Substitutions in a minibinder against phosphinothricin N-acetyltransferase

The starting design is a 64-residue minibinder that lays two helices and a loop against a mostly helical, arginine-rich surface of phosphinothricin N-acetyltransferase from Planctomycetota.

Target sequence: MQTTNSQTAEPAIQIRQATPQDGEQVAAIYNHYIEIGSATFDGAHQTTSAISARIKAPVPDGWYVAERVKALGDAIDGWACARRYSERYGYRFSCETAIYLRPEAVARGAADLLQARIDRHCRTCNLHHAVARIIATNDRSMRFHYRHGYEMVGIQKEIGRMNGRWVDVAILQKVF

Starting design: MKTVEQIQVEFVKLFDKFYEEAEEKGKPELGKEFLKRFSEVVDDEKALEKLLKELKEAYKEITA

Predicted starting complex, target first:
């Protein structure tokens, strides 16, 4: 019986457009953060069908997943999206971006890959302005967005309540 | 022979090291430019190989 050793390359990660069939894994990743009360203000689990419906939204909305090549079963390491910022006509070239990873996937570079694809999506769809909302104490996410060209707009003081504490949210922006 | 996905992963892992060095030297703009270019060519294997070669040379220079 042969043993594998650490000299083999790690599985590649493929970034692809999400399909409705990804709804279960996308929801599971997001619901993890809801369960621990971190990185999101949603308090209730999102259903597979709700996520699948959002994935179907027409351009300029875009959803992307990071998928491990050759993985079986739960192959999705993370997802990212750009969603229209508002129904109001004047905001039609603006979006809000979000990115979420399975915790064990953070070290695999999936976040940079997903963000690069979101940036390309925005340029291709003529989206001009991207907003990100980040819990203000999340230094990793703040630094991640800065390296991808986002900049601070401001802090919404105590705009949220999670885990018995008032929470500040940073608003970041990127103009394409 | 590498796939475009393998090149993408190789790029972002090396980029992480490069960006740390660039930040330490007060030059984070060098890294931001590489990520911008990466997002422009993310699906193009030949352009990615060229960009990865440029990043390898930049990393060699910044760590010299």
């Amino acid at each position: 019986m042969q043993t594998t050793n650490s000299q083999t390359a790690e599985p590649a990660i493929q970034i692809r457009q999400a399909t409705p069939q990804d709804g279960e894994q996308v929801a599971a990743i997001y619901n993890h953060y809801i369960e621990i009360g971190s990185a999101t203000f949603d308090g209730a689990h999102q259903t597979t069908s709700a996520i699948s419906a959002r994935i179907k939204a027409p351009v300029p909305d875009g959803w992307y997943v990071a998928e491990r090549v050759k993985a079986l079963g739960d192959a999705i390491d993370g997802w990212a999206c750009a969603r229209r910022y508002s129904e109001r006509y004047g905001y039609r070239f603006s979006c809000e971006t979000a990115i979420y990873l399975r915790p064990e996937a953070v070290a695999r570079g999936a976040a940079d890959l997903l963000q690069a694809r979101i940036d390309r999506h925005c340029r291709t769809c003529n989206l001009h302005h991207a907003v990100a909302r980040i819990i203000a104490t999340n230094d990793r996410s703040m630094r991640f967005h800065y390296r991808h060209g986002y900049e601070m707009v401001g802090i919404q003081k105590e705009i949220g309540r999670m885990n018995g504490r008032w929470v500040d949210v940073a608003i970041l922006q990127k103009v394409f | 022979m590498k796939t475009v996905e393998q090149i993408q992963v190789e790029f972002v892992k090396l980029f992480d090291k490069f960006y740390e060095e660039a930040e330490e030297k007060g030059k984070p703009e060098l890294g931001k430019e590489f990520l911008k270019r990466f997002s422009e060519v993310v699906d193009d294997e030949k352009a990615l190989e060229k960009l990865l070669k440029e990043l390898k040379e930049a990393y060699k220079e910044i760590t010299a």

The binder's Val12 and Phe38 meet around target Leu113, while its Asp16, Glu23 and Asp43 form salt bridges with target arginines. All structures and binding changes here are computed, and none is confirmed by measurement. Each mutant is compared with the parent, meaning the best design so far.

Problem: What is the net effect on binding of Leu35Trp?

Solution: A large loss is predicted. Leu35, in helix 2, rests against target Arg147 and His148, whereas the mutant cannot be placed reliably on the target. The indole may be too bulky here.

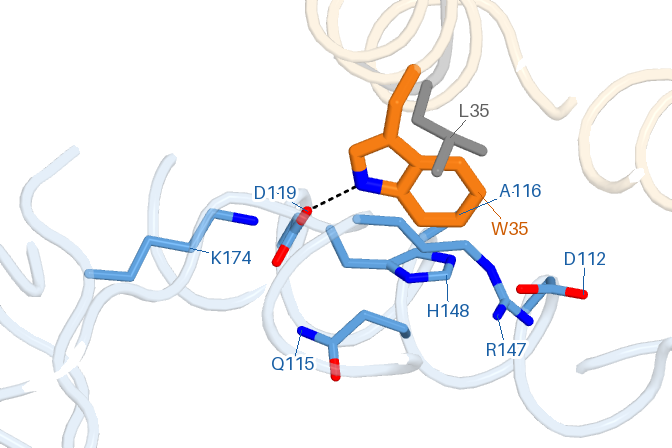
Leu35Trp, with the old side chain gray, the new one orange and target residues, including Arg147 and His148, blue. Each close-up shows one of several predicted models, with close polar atoms joined by dashes; the text counts only contacts that most of the models share.

Problem: Should we expect Phe15Trp to boost binding?

Solution: Yes, a boost is predicted, and this mutant becomes the parent. In helix 1, tryptophan keeps phenylalanine's contact with target Arg147 and also reaches target Asp112. The broader ring apparently outweighs the loss of Arg147 contacts from binder Lys32 and Leu35.

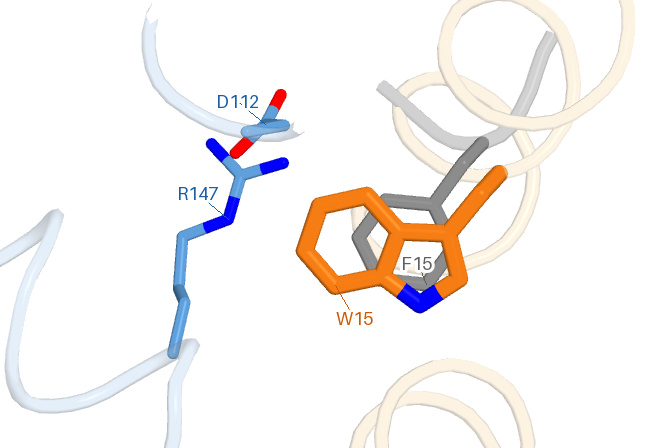
Phe15Trp beside target Asp112 and Arg147.

Problem: In which direction does Asp16Pro shift affinity?

Solution: Predicted affinity drops sharply. Asp16 forms a salt bridge with target Arg147, and with proline no dependable bound arrangement emerges. Proline removes the charge and probably distorts helix 1.

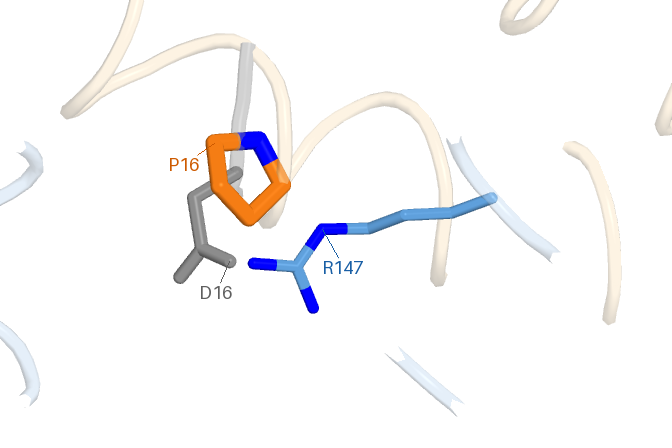
Asp16Pro beside target Arg147.

Problem: How does Lys13Leu look for binding?

Solution: Promising: modelled binding improves, and the substitution is kept. Lys13, in helix 1, only grazes target Arg108, while leucine settles against it. This plausibly trades charge repulsion for nonpolar contact with the arginine's carbon chain.

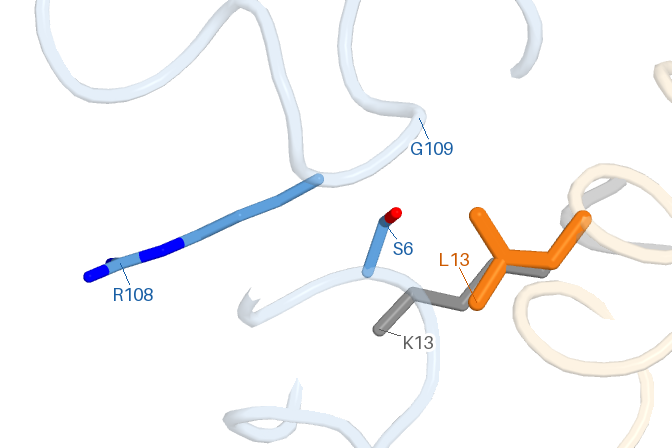
Lys13Leu near target Arg108 and Gly109.

Problem: What is the net effect of Val42Met?

Solution: A large gain in binding is predicted, giving a new parent. Valine, in the loop after helix 2, touches target Arg117 and Arg120. Methionine holds both and extends to target Ala116, while binder Ser39 gains a backbone hydrogen bond with Arg120. The longer, flexible side chain seems to fill this space better.

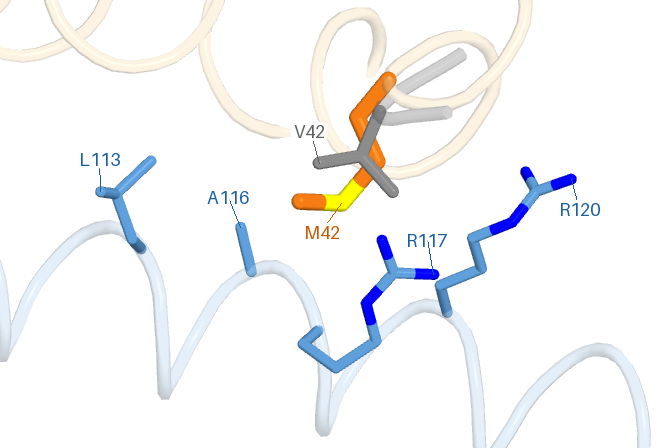
Val42Met among target Leu113, Ala116, Arg117 and Arg120.

Problem: Is Glu5Lys likely to strengthen binding?

Solution: No, expect a steep decline. Either residue, early in helix 1, lies against target Gln14, so the contacts do not explain the result. Reversing the charge may be costly near so many target arginines.

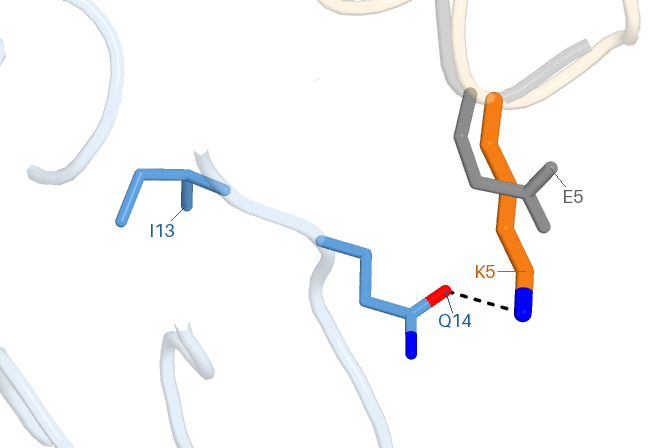
Glu5Lys beside target Ile13 and Gln14.

Problem: Which way does Met42Arg move affinity?

Solution: Far downward, by prediction. Methionine nestles among target Ala116, Arg117 and Arg120, but the mutant finds no convincing fit. Length alone seems insufficient, since a positive side chain would probably be repelled by these arginines.

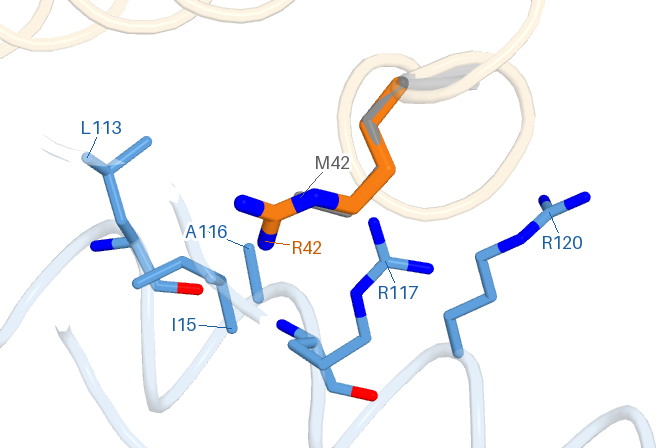
Met42Arg laid onto the parent's pose, near target Ala116, Arg117 and Arg120.

Problem: What is the outlook for Gln6Asn?

Solution: Unremarkable, with computed binding about the same. Neither amide makes lasting contact with the target from this helix 1 position, so shortening it appears to matter little.

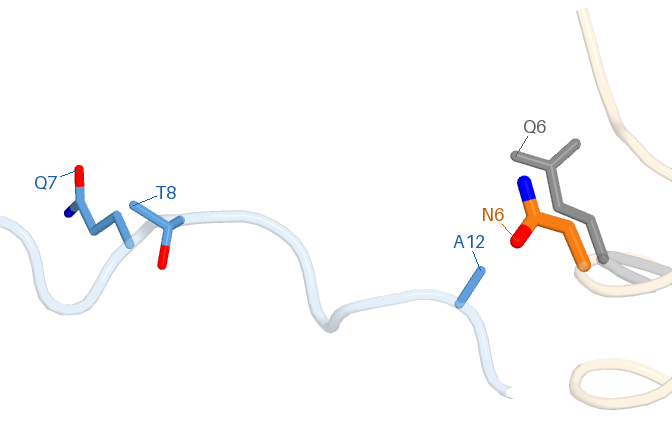
Gln6Asn with target Gln7, Thr8 and Ala12.

Problem: On balance, what does Lys32Leu do to binding?

Solution: It brings a large predicted loss. Lys32, in helix 2, brushes target Tyr146, Arg147 and Gly149. Leucine instead leans on target His148, and binder Trp15 loses its contact with target Asp112. The new contact may pull the binder out of a better seating.

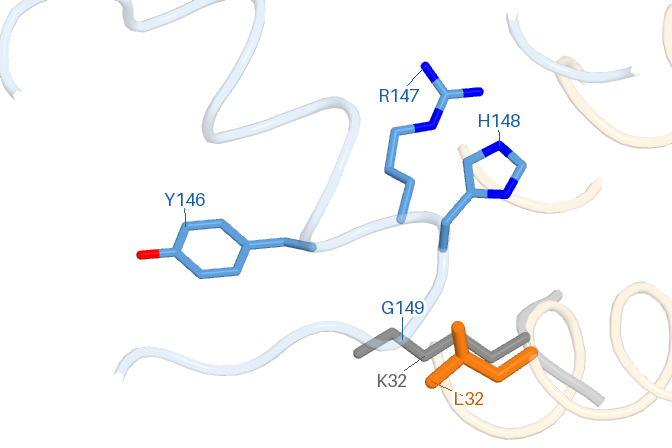
Lys32Leu near target Tyr146, Arg147, His148 and Gly149.

Problem: Should we expect a boost from Asp43Glu?

Solution: No, expect essentially no change. Both acids bridge from the loop to target Arg117 and Arg120, and glutamate also rests against Arg120. Charge seems to matter more than reach here.

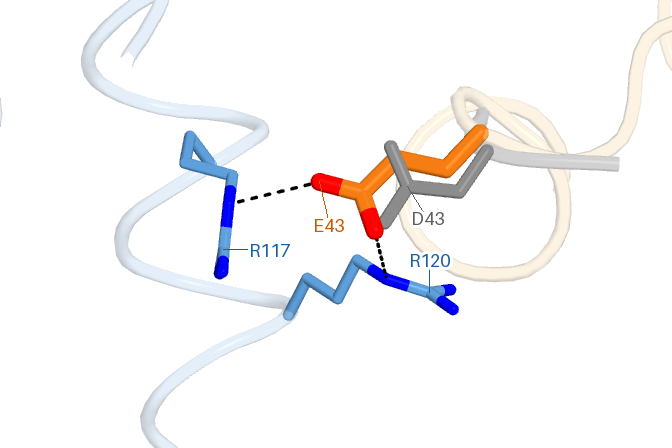
Asp43Glu beside target Arg117 and Arg120.

Problem: In which direction does Met1Leu shift affinity?

Solution: In neither, as predicted affinity holds about level. The binder's first residue has no persistent contact with the target as either methionine or leucine.

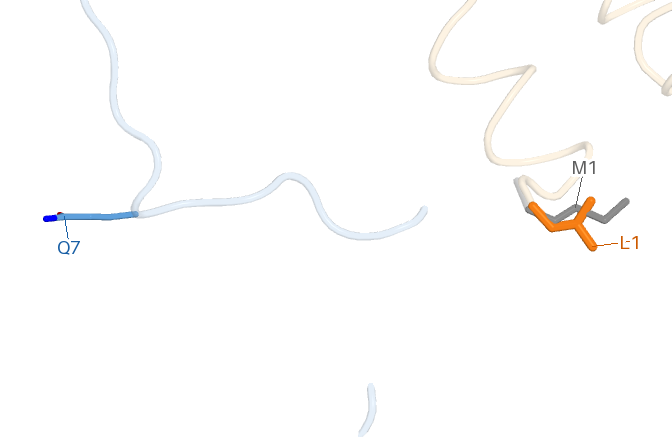
Met1Leu with target Gln7.

Problem: How does Lys2Gln look for binding?

Solution: Neutral, with little change predicted. The substitution removes a positive charge from the opening loop, but neither side chain steadily engages the target.

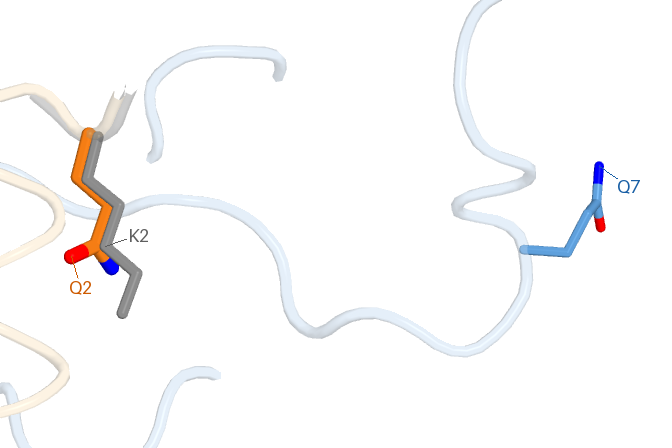
Lys2Gln with target Gln7.

Problem: What net effect does Tyr19Phe have?

Solution: No appreciable effect is predicted. Both rings, in helix 1, lie on target Arg147, and phenylalanine also meets target Tyr146. The hydroxyl looks dispensable, and the added contact brings no evident benefit.

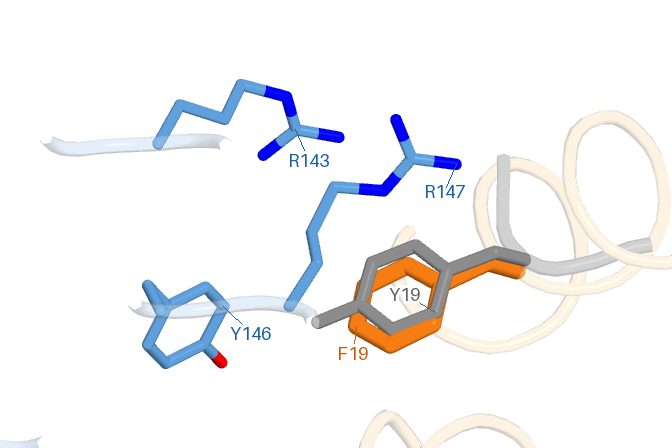
Tyr19Phe near target Arg143, Tyr146 and Arg147.

Problem: Should Ser39Asp be expected to improve binding?

Solution: No, a severe decline is expected. Ser39, in helix 2, sits against target Ala116, hydrogen bonds to target Arg123 and shares a backbone hydrogen bond with target Arg120. The mutant has no trustworthy docked position. Despite the nearby arginines, a carboxylate may be too large for this spot or be repelled by target Asp119.

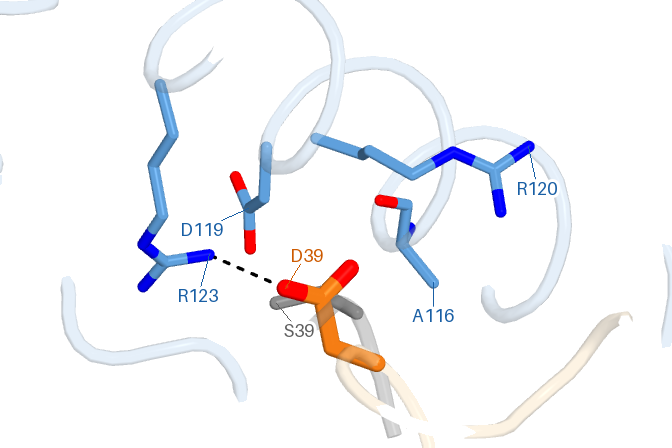
Ser39Asp among target Ala116, Asp119, Arg120 and Arg123.

Problem: Which way does Lys36Glu move affinity?

Solution: Predicted affinity stays about where it is. Lysine, in helix 2, skims target Arg123, and glutamate forms a salt bridge with it. The pairing may only repay the cost of taking the charges away from water.

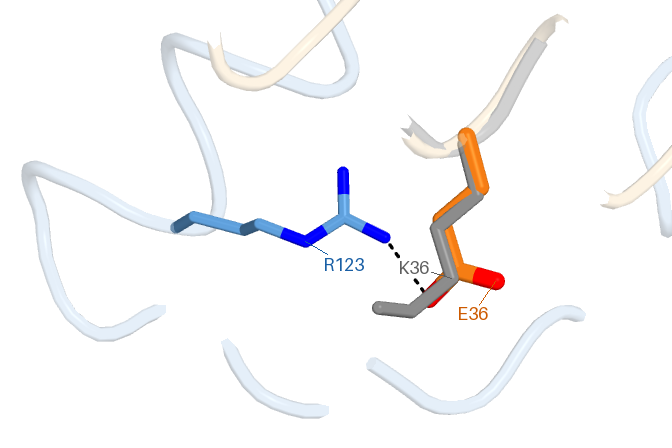
Lys36Glu beside target Arg123.

Problem: What is the outlook for Leu35Ile?

Solution: Favorable: predicted binding improves, and this mutant takes over as parent. Both isomers contact target His148, and with isoleucine, binder Trp15 reaches that histidine too. Unlike tryptophan at position 35, isoleucine changes shape without adding bulk, which may let Trp15 settle closer.

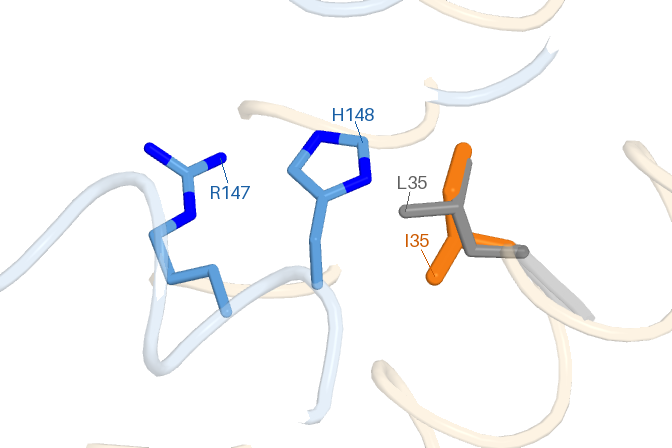
Leu35Ile beside target Arg147 and His148.

Problem: What is the net effect on binding of Gln8Ile?

Solution: A large loss is computed. Gln8, in helix 1, lightly touches target Leu113 and Arg117. Isoleucine sits more firmly on Leu113, and binder Asp43 gains packing against target Arg120. These added contacts do not account for the loss, though a polar group may suit this position better.

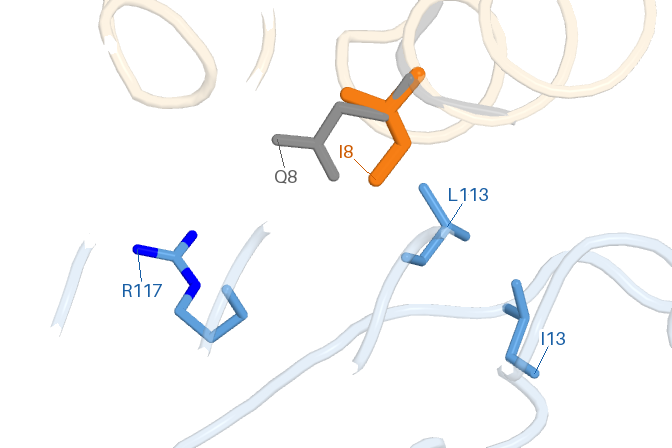
Gln8Ile near target Ile13, Leu113 and Arg117.

Problem: Is Glu40Gln likely to boost binding?

Solution: No, expect much the same binding. Either residue links helix 2 to target Arg120 through a backbone hydrogen bond, which presumably does not need the side chain's charge.

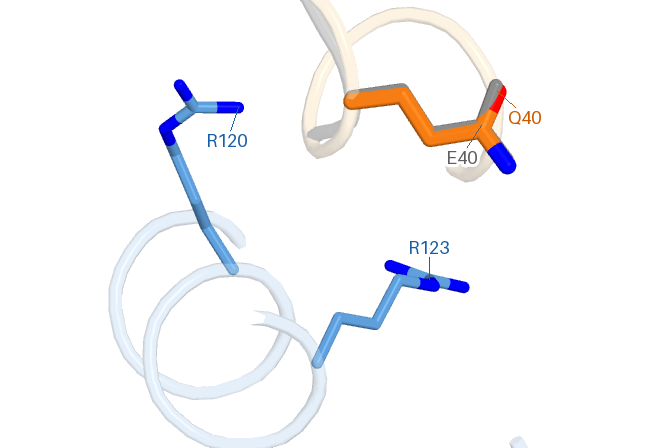
Glu40Gln near target Arg120 and Arg123.

The best design of the series carries Lys13Leu, Phe15Trp, Leu35Ile and Val42Met. It is predicted to bind far better than the starting design, and its interface is modelled with confidence.

Final design: MKTVEQIQVEFVLLWDKFYEEAEEKGKPELGKEFIKRFSEVMDDEKALEKLLKELKEAYKEITA

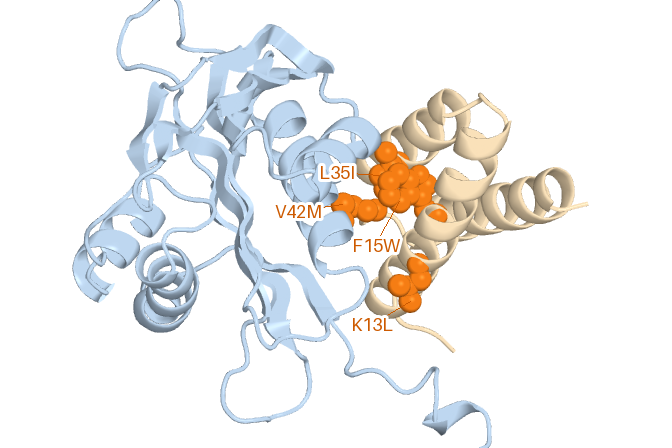
The whole final complex, with the target pale blue, the binder pale orange and side chains that differ from the start as orange spheres.

Against this target, the predictions favor well-fitted nonpolar side chains at four binder positions: methionine at 42 against target Ala116, Arg117 and Arg120; tryptophan at 15 across target Asp112, Arg147 and His148; leucine at 13 on target Arg108; and isoleucine at 35 on target His148. Binder Val12 and Phe38 cover target Leu113, and binder Glu23 pairs with target Arg143, although no mutant tests them.

Around these, the predictions favor keeping the binder's acids at 5, 16 and 43, a small hydrogen-bonding serine at 39, glutamine at 8 and lysine at 32. Either acid serves at 43, and either tyrosine or phenylalanine at 19. They disfavor positive charge at 5 or 42, proline at 16, tryptophan at 35, aspartate at 39 and the nonpolar replacements tried at 8 and 32. An extra contact or salt bridge does not by itself ensure better predicted binding.